# Reshaping a minibinder for a recombinase-like domain

Let's begin with a tyrosine. It is the only one in our target, a recombinase-like domain-containing protein from Zooshikella, and it sits on a helix at the binding site, among charged, polar and hydrophobic neighbors.

Here is the target: MKDLKVEVKKRSAKSDQHAAEVDEQRRHAIQRLLKKHHNIKQVCQKLNEQAVTSPDGQPWHYEMLVAECQRLKIALH

And here is our 91-residue starting binder: SPAKKAAYERARDAHEDTVSEAYELIDRLEDSPQSAAQKAQIKQSLQQILQQMAQIERDFIAVGEENPLVRTGIQLARGISKKVRRVIAQL

Backbone model:
Amino acid sequence: MKDLKVEVKKRSAKSDQHAAEVDEQRRHAIQRLLKKHHNIKQVCQKLNEQAVTSPDGQPWHYEMLVAECQRLKIALH
Amino acid sequence: SPAKKAAYERARDAHEDTVSEAYELIDRLEDSPQSAAQKAQIKQSLQQILQQMAQIERDFIAVGEENPLVRTGIQLARGISKKVRRVIAQL
Repeated sequence: MKDLKVEVKKRSAKSDQHAAEVDEQRRHAIQRLLKKHHNIKQVCQKLNEQAVTSPDGQPWHYEMLVAECQRLKIALH
Repeated sequence: SPAKKAAYERARDAHEDTVSEAYELIDRLEDSPQSAAQKAQIKQSLQQILQQMAQIERDFIAVGEENPLVRTGIQLARGISKKVRRVIAQL
């Protein structure tokens, strides 16, 4: 029982660290593009051109980027 | 509702186009000195953009503020309008 609990905790911690690394990479890419581009569709186009991984693996689009900015606490202007 | 979805998408697209128009003018002011005549023309264009953004806000409200995407659109329209008014005041 403790060995299973330890393995689950270990896998969860590694999964959390990977998710945090993906979040930071995504946050950095979005923030950099928002400094230059103010049209959300244009930012989506650039994210797709740069092959930045989207939350569901589909191409970035307006509503997805808005939702991701809210989740990542990135201000939209 | 298909009609509300279409109305949302029209307002969203109009907002995005108007944002691009606004920042094209704002960037021109930041990138190079403008003559008095050029500043007057840019000011007139930014004033028209404010009217466009006010209509876009009304269009979002008409779709229905219960939709969180509509509320985001309203927030963004108000934000860009505030920015444009500041730029006009500096001209």

That tyrosine is the target's Tyr62, and the binder approaches it with helices 1 and 3. Every structure and outcome you will meet is computed, so binding here is predicted, never measured. Each candidate is built on, and compared with, the best so far, our working design. Substitutions always belong to the binder.

## Leu69Tyr

Leu69, on helix 3, rests against the target's Glu63. Leu69Tyr appears beneficial to predicted binding, and joins the working design. The tyrosine keeps that contact and reaches the target's Val66, so its ring probably covers more hydrophobic surface.

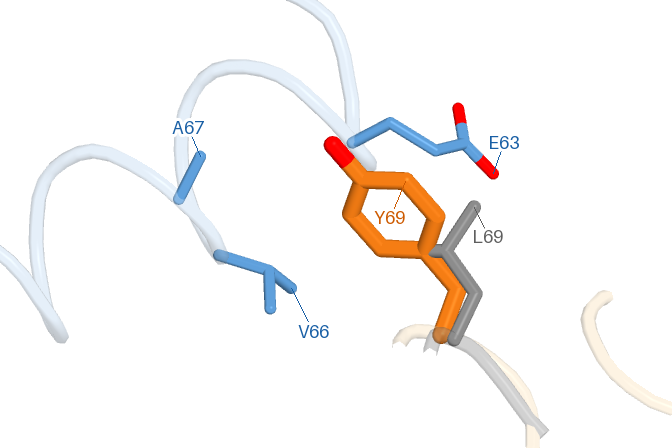
Leu69Tyr by the target's Glu63, Val66 and Ala67, with the old side chain gray, the new one orange and target residues blue. Dashes in these pictures mark polar contacts in a single prediction; the text goes by what most predictions agree on, which may be fewer bonds.

## Arg12Ala/Glu16Arg

On helix 1, Arg12 forms a salt bridge with the target's Glu63 and leans on Tyr62. Glu16 touches the target's Asn39, Ile40 and Tyr62, and hydrogen-bonds to the backbone of Ile40 and Lys41.

Arg12Ala/Glu16Arg: a far worse binder, by prediction. No reliable pose emerges. Neither new side chain can reproduce those polar bonds, but we cannot apportion the blame.

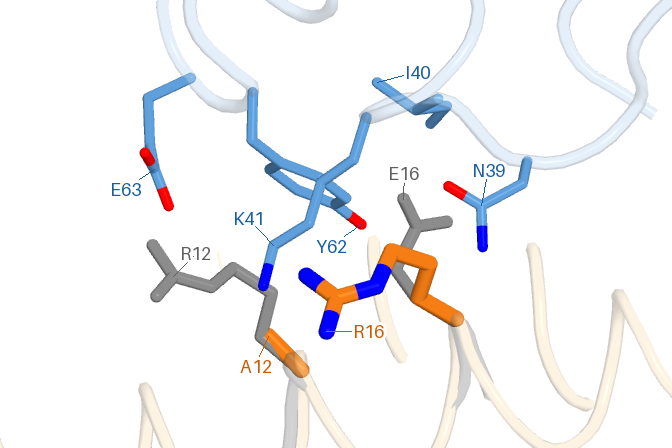
Arg12Ala/Glu16Arg laid onto the working design's pose, near the target's Lys41, Tyr62 and Glu63.

## Gln75Tyr/Leu76Phe

On helix 3, Gln75 grazes the target's Leu76, while the binder's own Leu76 lies against that leucine and His77.

The short version: likely worse binding, so we move on without them. Phe76 adds the target's Ile40, but Tyr75 finds no steady partner, and the binder's Thr72 leaves the target's Val66. Perhaps the added bulk displaces the helix.

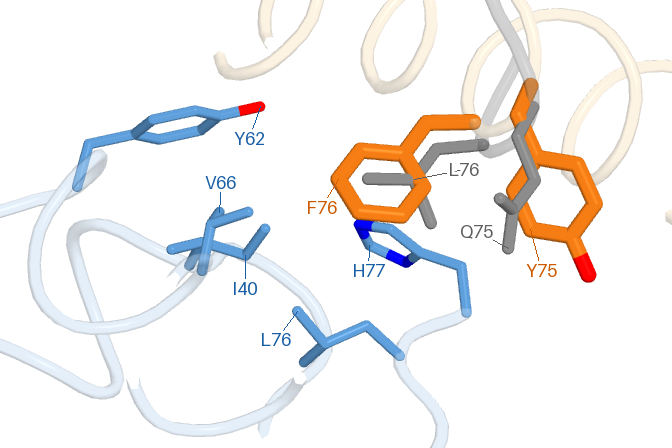
Gln75Tyr/Leu76Phe by the target's Ile40, Leu76 and His77.

## Tyr8Arg/Tyr23Leu

On helix 1, Tyr8 hydrogen-bonds to the target's Glu63, and Tyr23 rests on its His38. The model says this pair greatly weakens the interface, leaving no trustworthy pose. Either ring, or both, may help seat the helix.

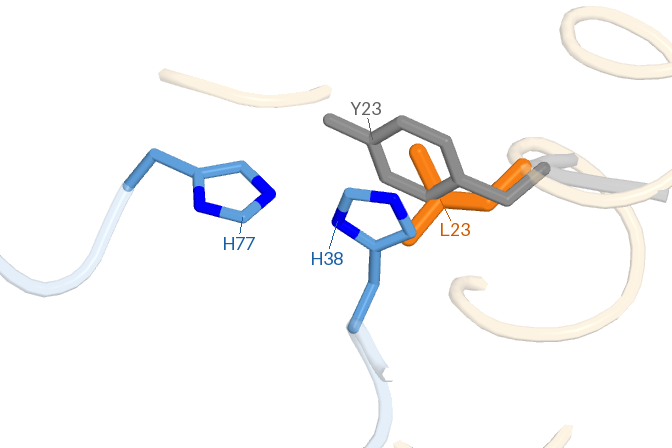
Tyr23Leu laid onto the working design's pose, near the target's His38 and His77.

## Glu16Gln/Tyr69Arg

Glu16 holds the target's backbone at Ile40 and Lys41, while Tyr69 covers its Glu63 and Val66. I'd call this pair neutral for predicted binding, and the working design stands.

Gln16 keeps the hydrogen bond to Ile40, suggesting that a negative charge is not essential here. Arg69 still touches Glu63, but both it and Thr72 lose Val66.

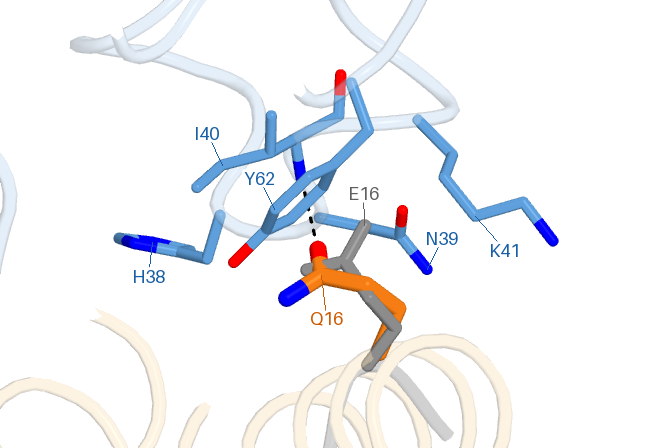
Glu16Gln by the target's Asn39, Ile40, Lys41 and Tyr62.

## Arg12His

Arg12 pairs with the target's Glu63 and lies on Tyr62, though close to the similarly charged Lys41. Arg12His may render the binder far less potent, the model suggests, and no dependable pose is found. Histidine, shorter and mostly neutral, probably cannot replace the salt bridge.

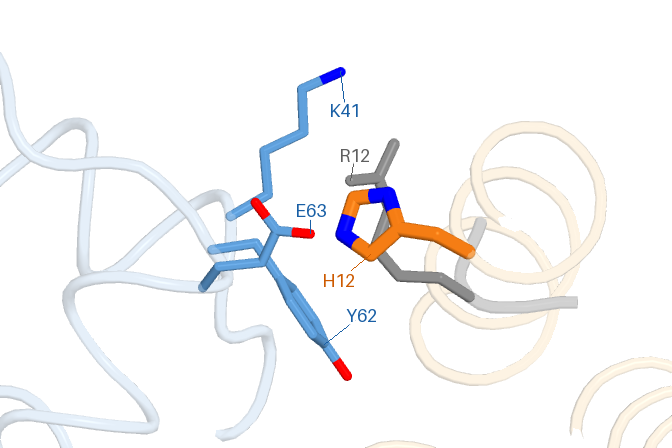
Arg12His by the target's Lys41, Tyr62 and Glu63.

## Tyr69Arg

Now we change only Tyr69, which spans the target's Glu63 and Val66. Tyr69Arg appears strongly detrimental to predicted binding.

Arg69 keeps Glu63 without forming a salt bridge. Val19 gains the target's His77, but positions 69 and 72 again lose Val66, a plausible cost. So Gln16 may have compensated in the earlier pair, though the contacts do not show how.

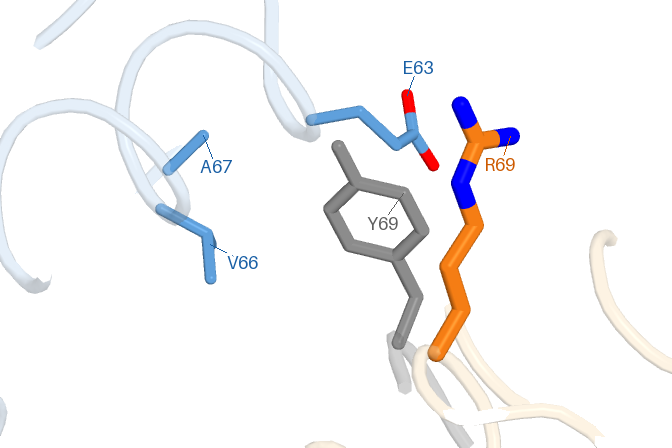
Tyr69Arg by the target's Glu63, Val66 and Ala67.

## Arg12His/Tyr23Ser/Leu76Ser

Arg12 bridges to the target's Glu63, Tyr23 meets its His38, and the binder's Leu76 meets its Leu76 and His77. Together: a much worse predicted binder, with no convincing pose. Arg12His does that alone, so we learn little about the serines.

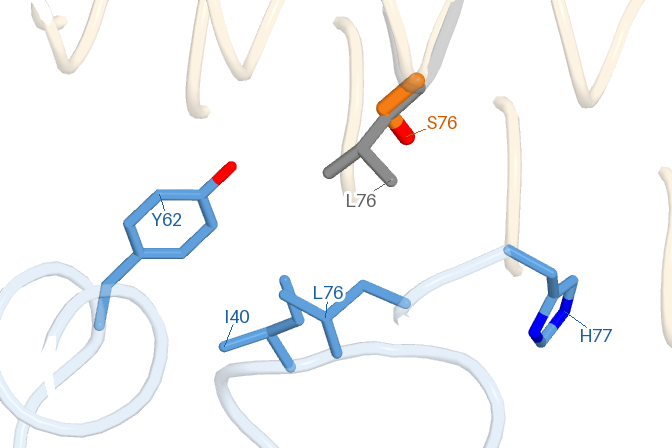
Leu76Ser laid onto the working design's pose, near the target's Ile40, Leu76 and His77.

## Glu16Leu

Glu16's carboxylate accepts hydrogen bonds from the target's backbone at Ile40 and Lys41. The short version for Glu16Leu: likely much worse binding.

Leucine touches the target's Lys41 and Tyr62, but the hydrogen bonds vanish. Ile40 and Lys41 begin a helix, where backbone NH groups lack partners, and a hydrocarbon presumably leaves them unsatisfied.

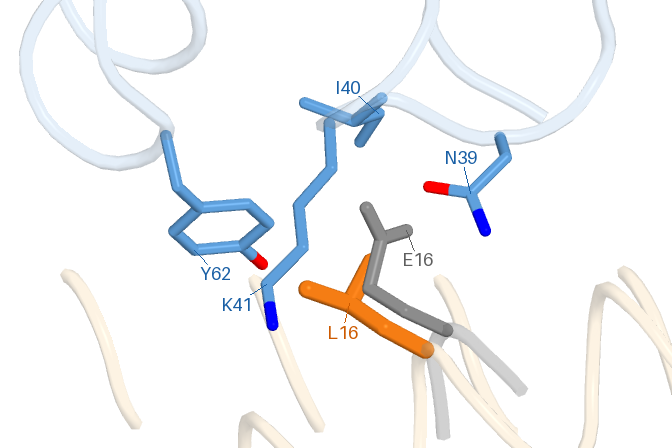
Glu16Leu by the target's Asn39, Ile40, Lys41 and Tyr62.

## Asp17Glu/Leu76Ala

Asp17, on helix 1, has no steady partner, while the binder's Leu76 touches the target's Leu76 and His77. The model says this pair weakens the interface sharply. Neither new residue holds a contact. I suspect the lost leucine packing, though Glu17 could contribute.

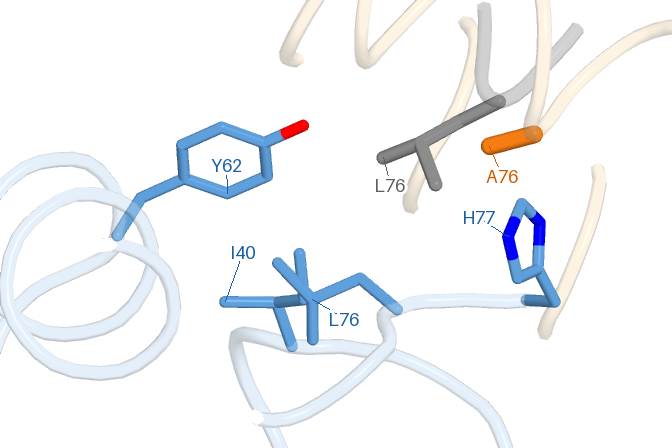
Leu76Ala by the target's Ile40, Tyr62, Leu76 and His77.

## Asp13Trp/Glu16Tyr/Gln75Phe

Asp13, on helix 1, forms a salt bridge with the target's Lys41, Glu16 binds the backbone there, and Gln75 brushes the target's Leu76. I'd call this trio a heavy loser for predicted binding. It yields no credible pose, perhaps because large rings crowd a polar spot.

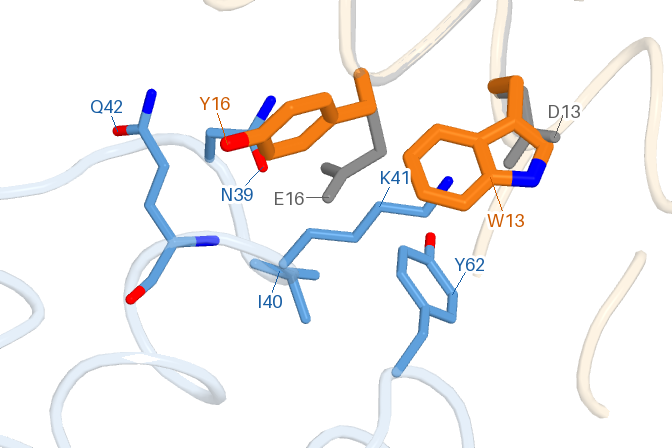
Asp13Trp/Glu16Tyr laid onto the working design's pose, near the target's Asn39, Ile40, Lys41 and Tyr62.

## Glu16Arg

This time Arg12 stays, and only Glu16, the partner of the target's Ile40 and Lys41 backbone, changes. Glu16Arg may render the binder far less potent, by prediction, and the pose is unresolved. Arginine is a hydrogen-bond donor where an acceptor seems needed, and it brings positive charge toward Lys41.

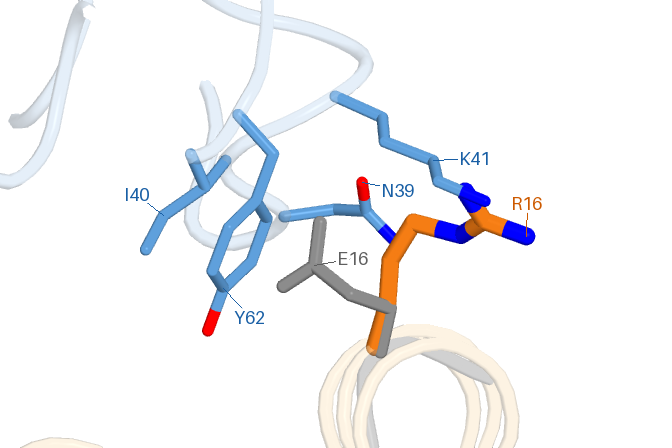
Glu16Arg laid onto the working design's pose, near the target's Asn39, Ile40, Lys41 and Tyr62.

## Glu16Asp/Asp17Asn

Glu16 engages the target from Asn39 to Lys41, while Asp17 has no lasting contact. This pair appears beneficial to predicted binding, and we carry both forward.

Asp16 keeps the hydrogen bonds to Ile40 and Lys41. The target's Asn39 now bonds with Asn17 in place of Ser20 and position 16. Val19 moves from the target's His38 to His77, and Tyr69 slips off Val66. The shorter acid may seat the helix better, but we cannot credit either substitution alone.

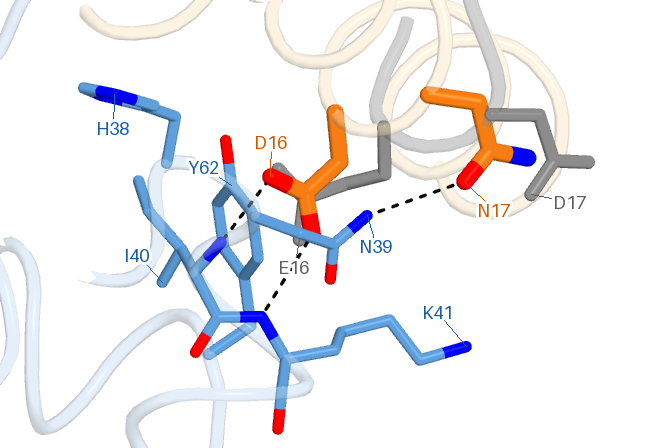
Glu16Asp/Asp17Asn by the target's Asn39, Ile40, Lys41 and Tyr62.

## Arg12Lys/Asp16His

Arg12 pairs with the target's Glu63, and Asp16 holds the backbone of its Ile40 and Lys41. Arg12Lys/Asp16His: a far worse binder in the model, with no settled pose. Lysine keeps the charge but lacks arginine's flat, branched tip, and histidine may fit the backbone poorly. Either could be responsible.

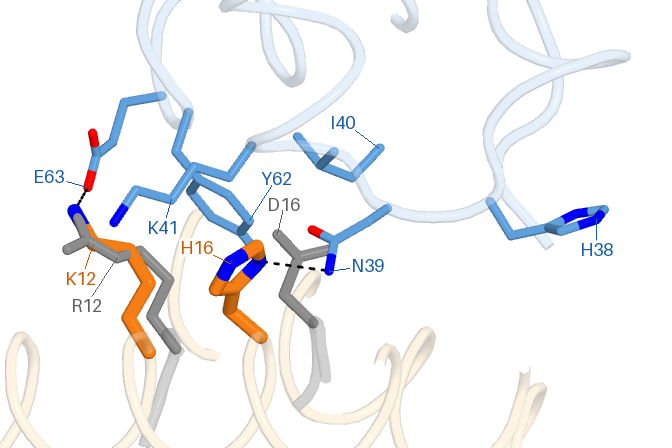
Arg12Lys/Asp16His by the target's Ile40, Lys41, Tyr62 and Glu63.

## Glu24Gln

Glu24, on helix 1, makes no steady contact with the target. The short version: likely no change in binding, so we keep the working design. Gln24 has no partner either, which probably explains why.

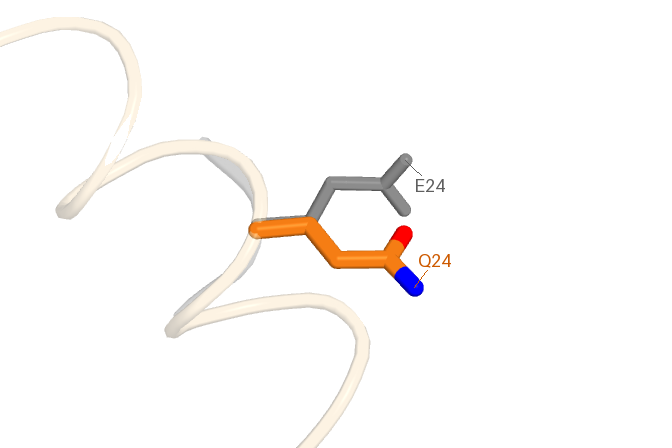
Glu24Gln, with no target residue close enough to draw.

## His15Phe/Val19Ala/Thr72Ile

On helix 1, His15 skims the target's Tyr62 and His77, and Val19 rests on His77. On helix 3, Thr72 now only grazes the target's Val66 and Gln70.

The model says this trio strengthens the interface, and we keep it. Phe15 settles on His77 as Ala19 recedes, and Ile72 presses on Val66. The binder's Ser20 now meets the target's His38 and Asn39, and Tyr23 hydrogen-bonds to the backbone of His77. Better hydrophobic fit is a plausible reason, though the contributions remain entangled.

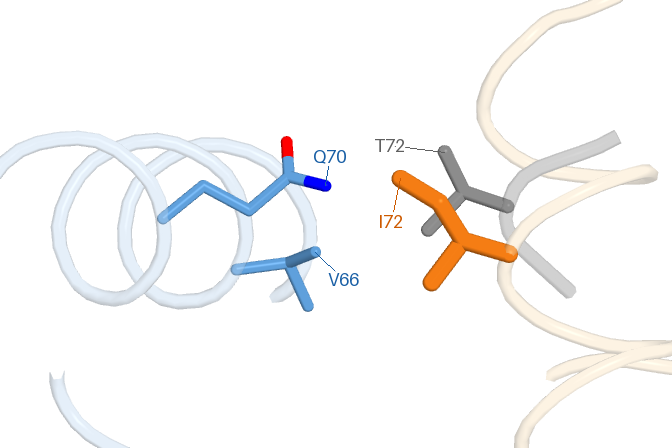
Thr72Ile by the target's Val66 and Gln70.

## The resulting design

That last candidate is our overall best, predicted to bind far better than the start, with a confidently modelled interface. It carries His15Phe/Glu16Asp/Asp17Asn/Val19Ala/Leu69Tyr/Thr72Ile.

Its sequence is: SPAKKAAYERARDAFDNTASEAYELIDRLEDSPQSAAQKAQIKQSLQQILQQMAQIERDFIAVGEENPYVRIGIQLARGISKKVRRVIAQL

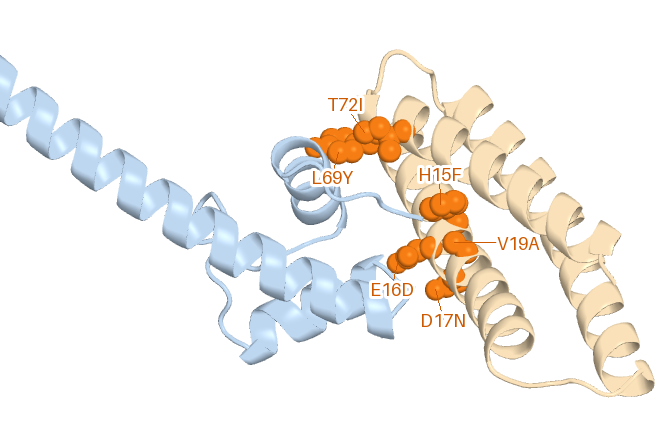
The final complex, with the target pale blue, the binder pale orange and substituted side chains as orange spheres.

## What this target wants

The predictions favor a polar core on helix 1. Binder position 16 wants a hydrogen-bond acceptor for the target's backbone at Ile40 and Lys41: aspartate in our best design, with glutamate and perhaps glutamine also serving. Position 12 wants arginine, reaching across the target's Tyr62 to Glu63. In support, the binder's Tyr8, Asp13 and Asn17 engage Glu63, Lys41 and Asn39, respectively.

Around that core, they favor rings and hydrophobic side chains: Tyr69 and Ile72 on the target's Val66, Phe15 on its His77, and Tyr23 between its His38 and His77. Leucine remains the safest choice at binder position 76, although it has no steady contact in the final model, and every replacement came with other substitutions.

They disfavor leucine or arginine at 16, histidine at 12, and arginine alone at 69. And treat added bulk cautiously, since more contact at one position does not guarantee better predicted binding.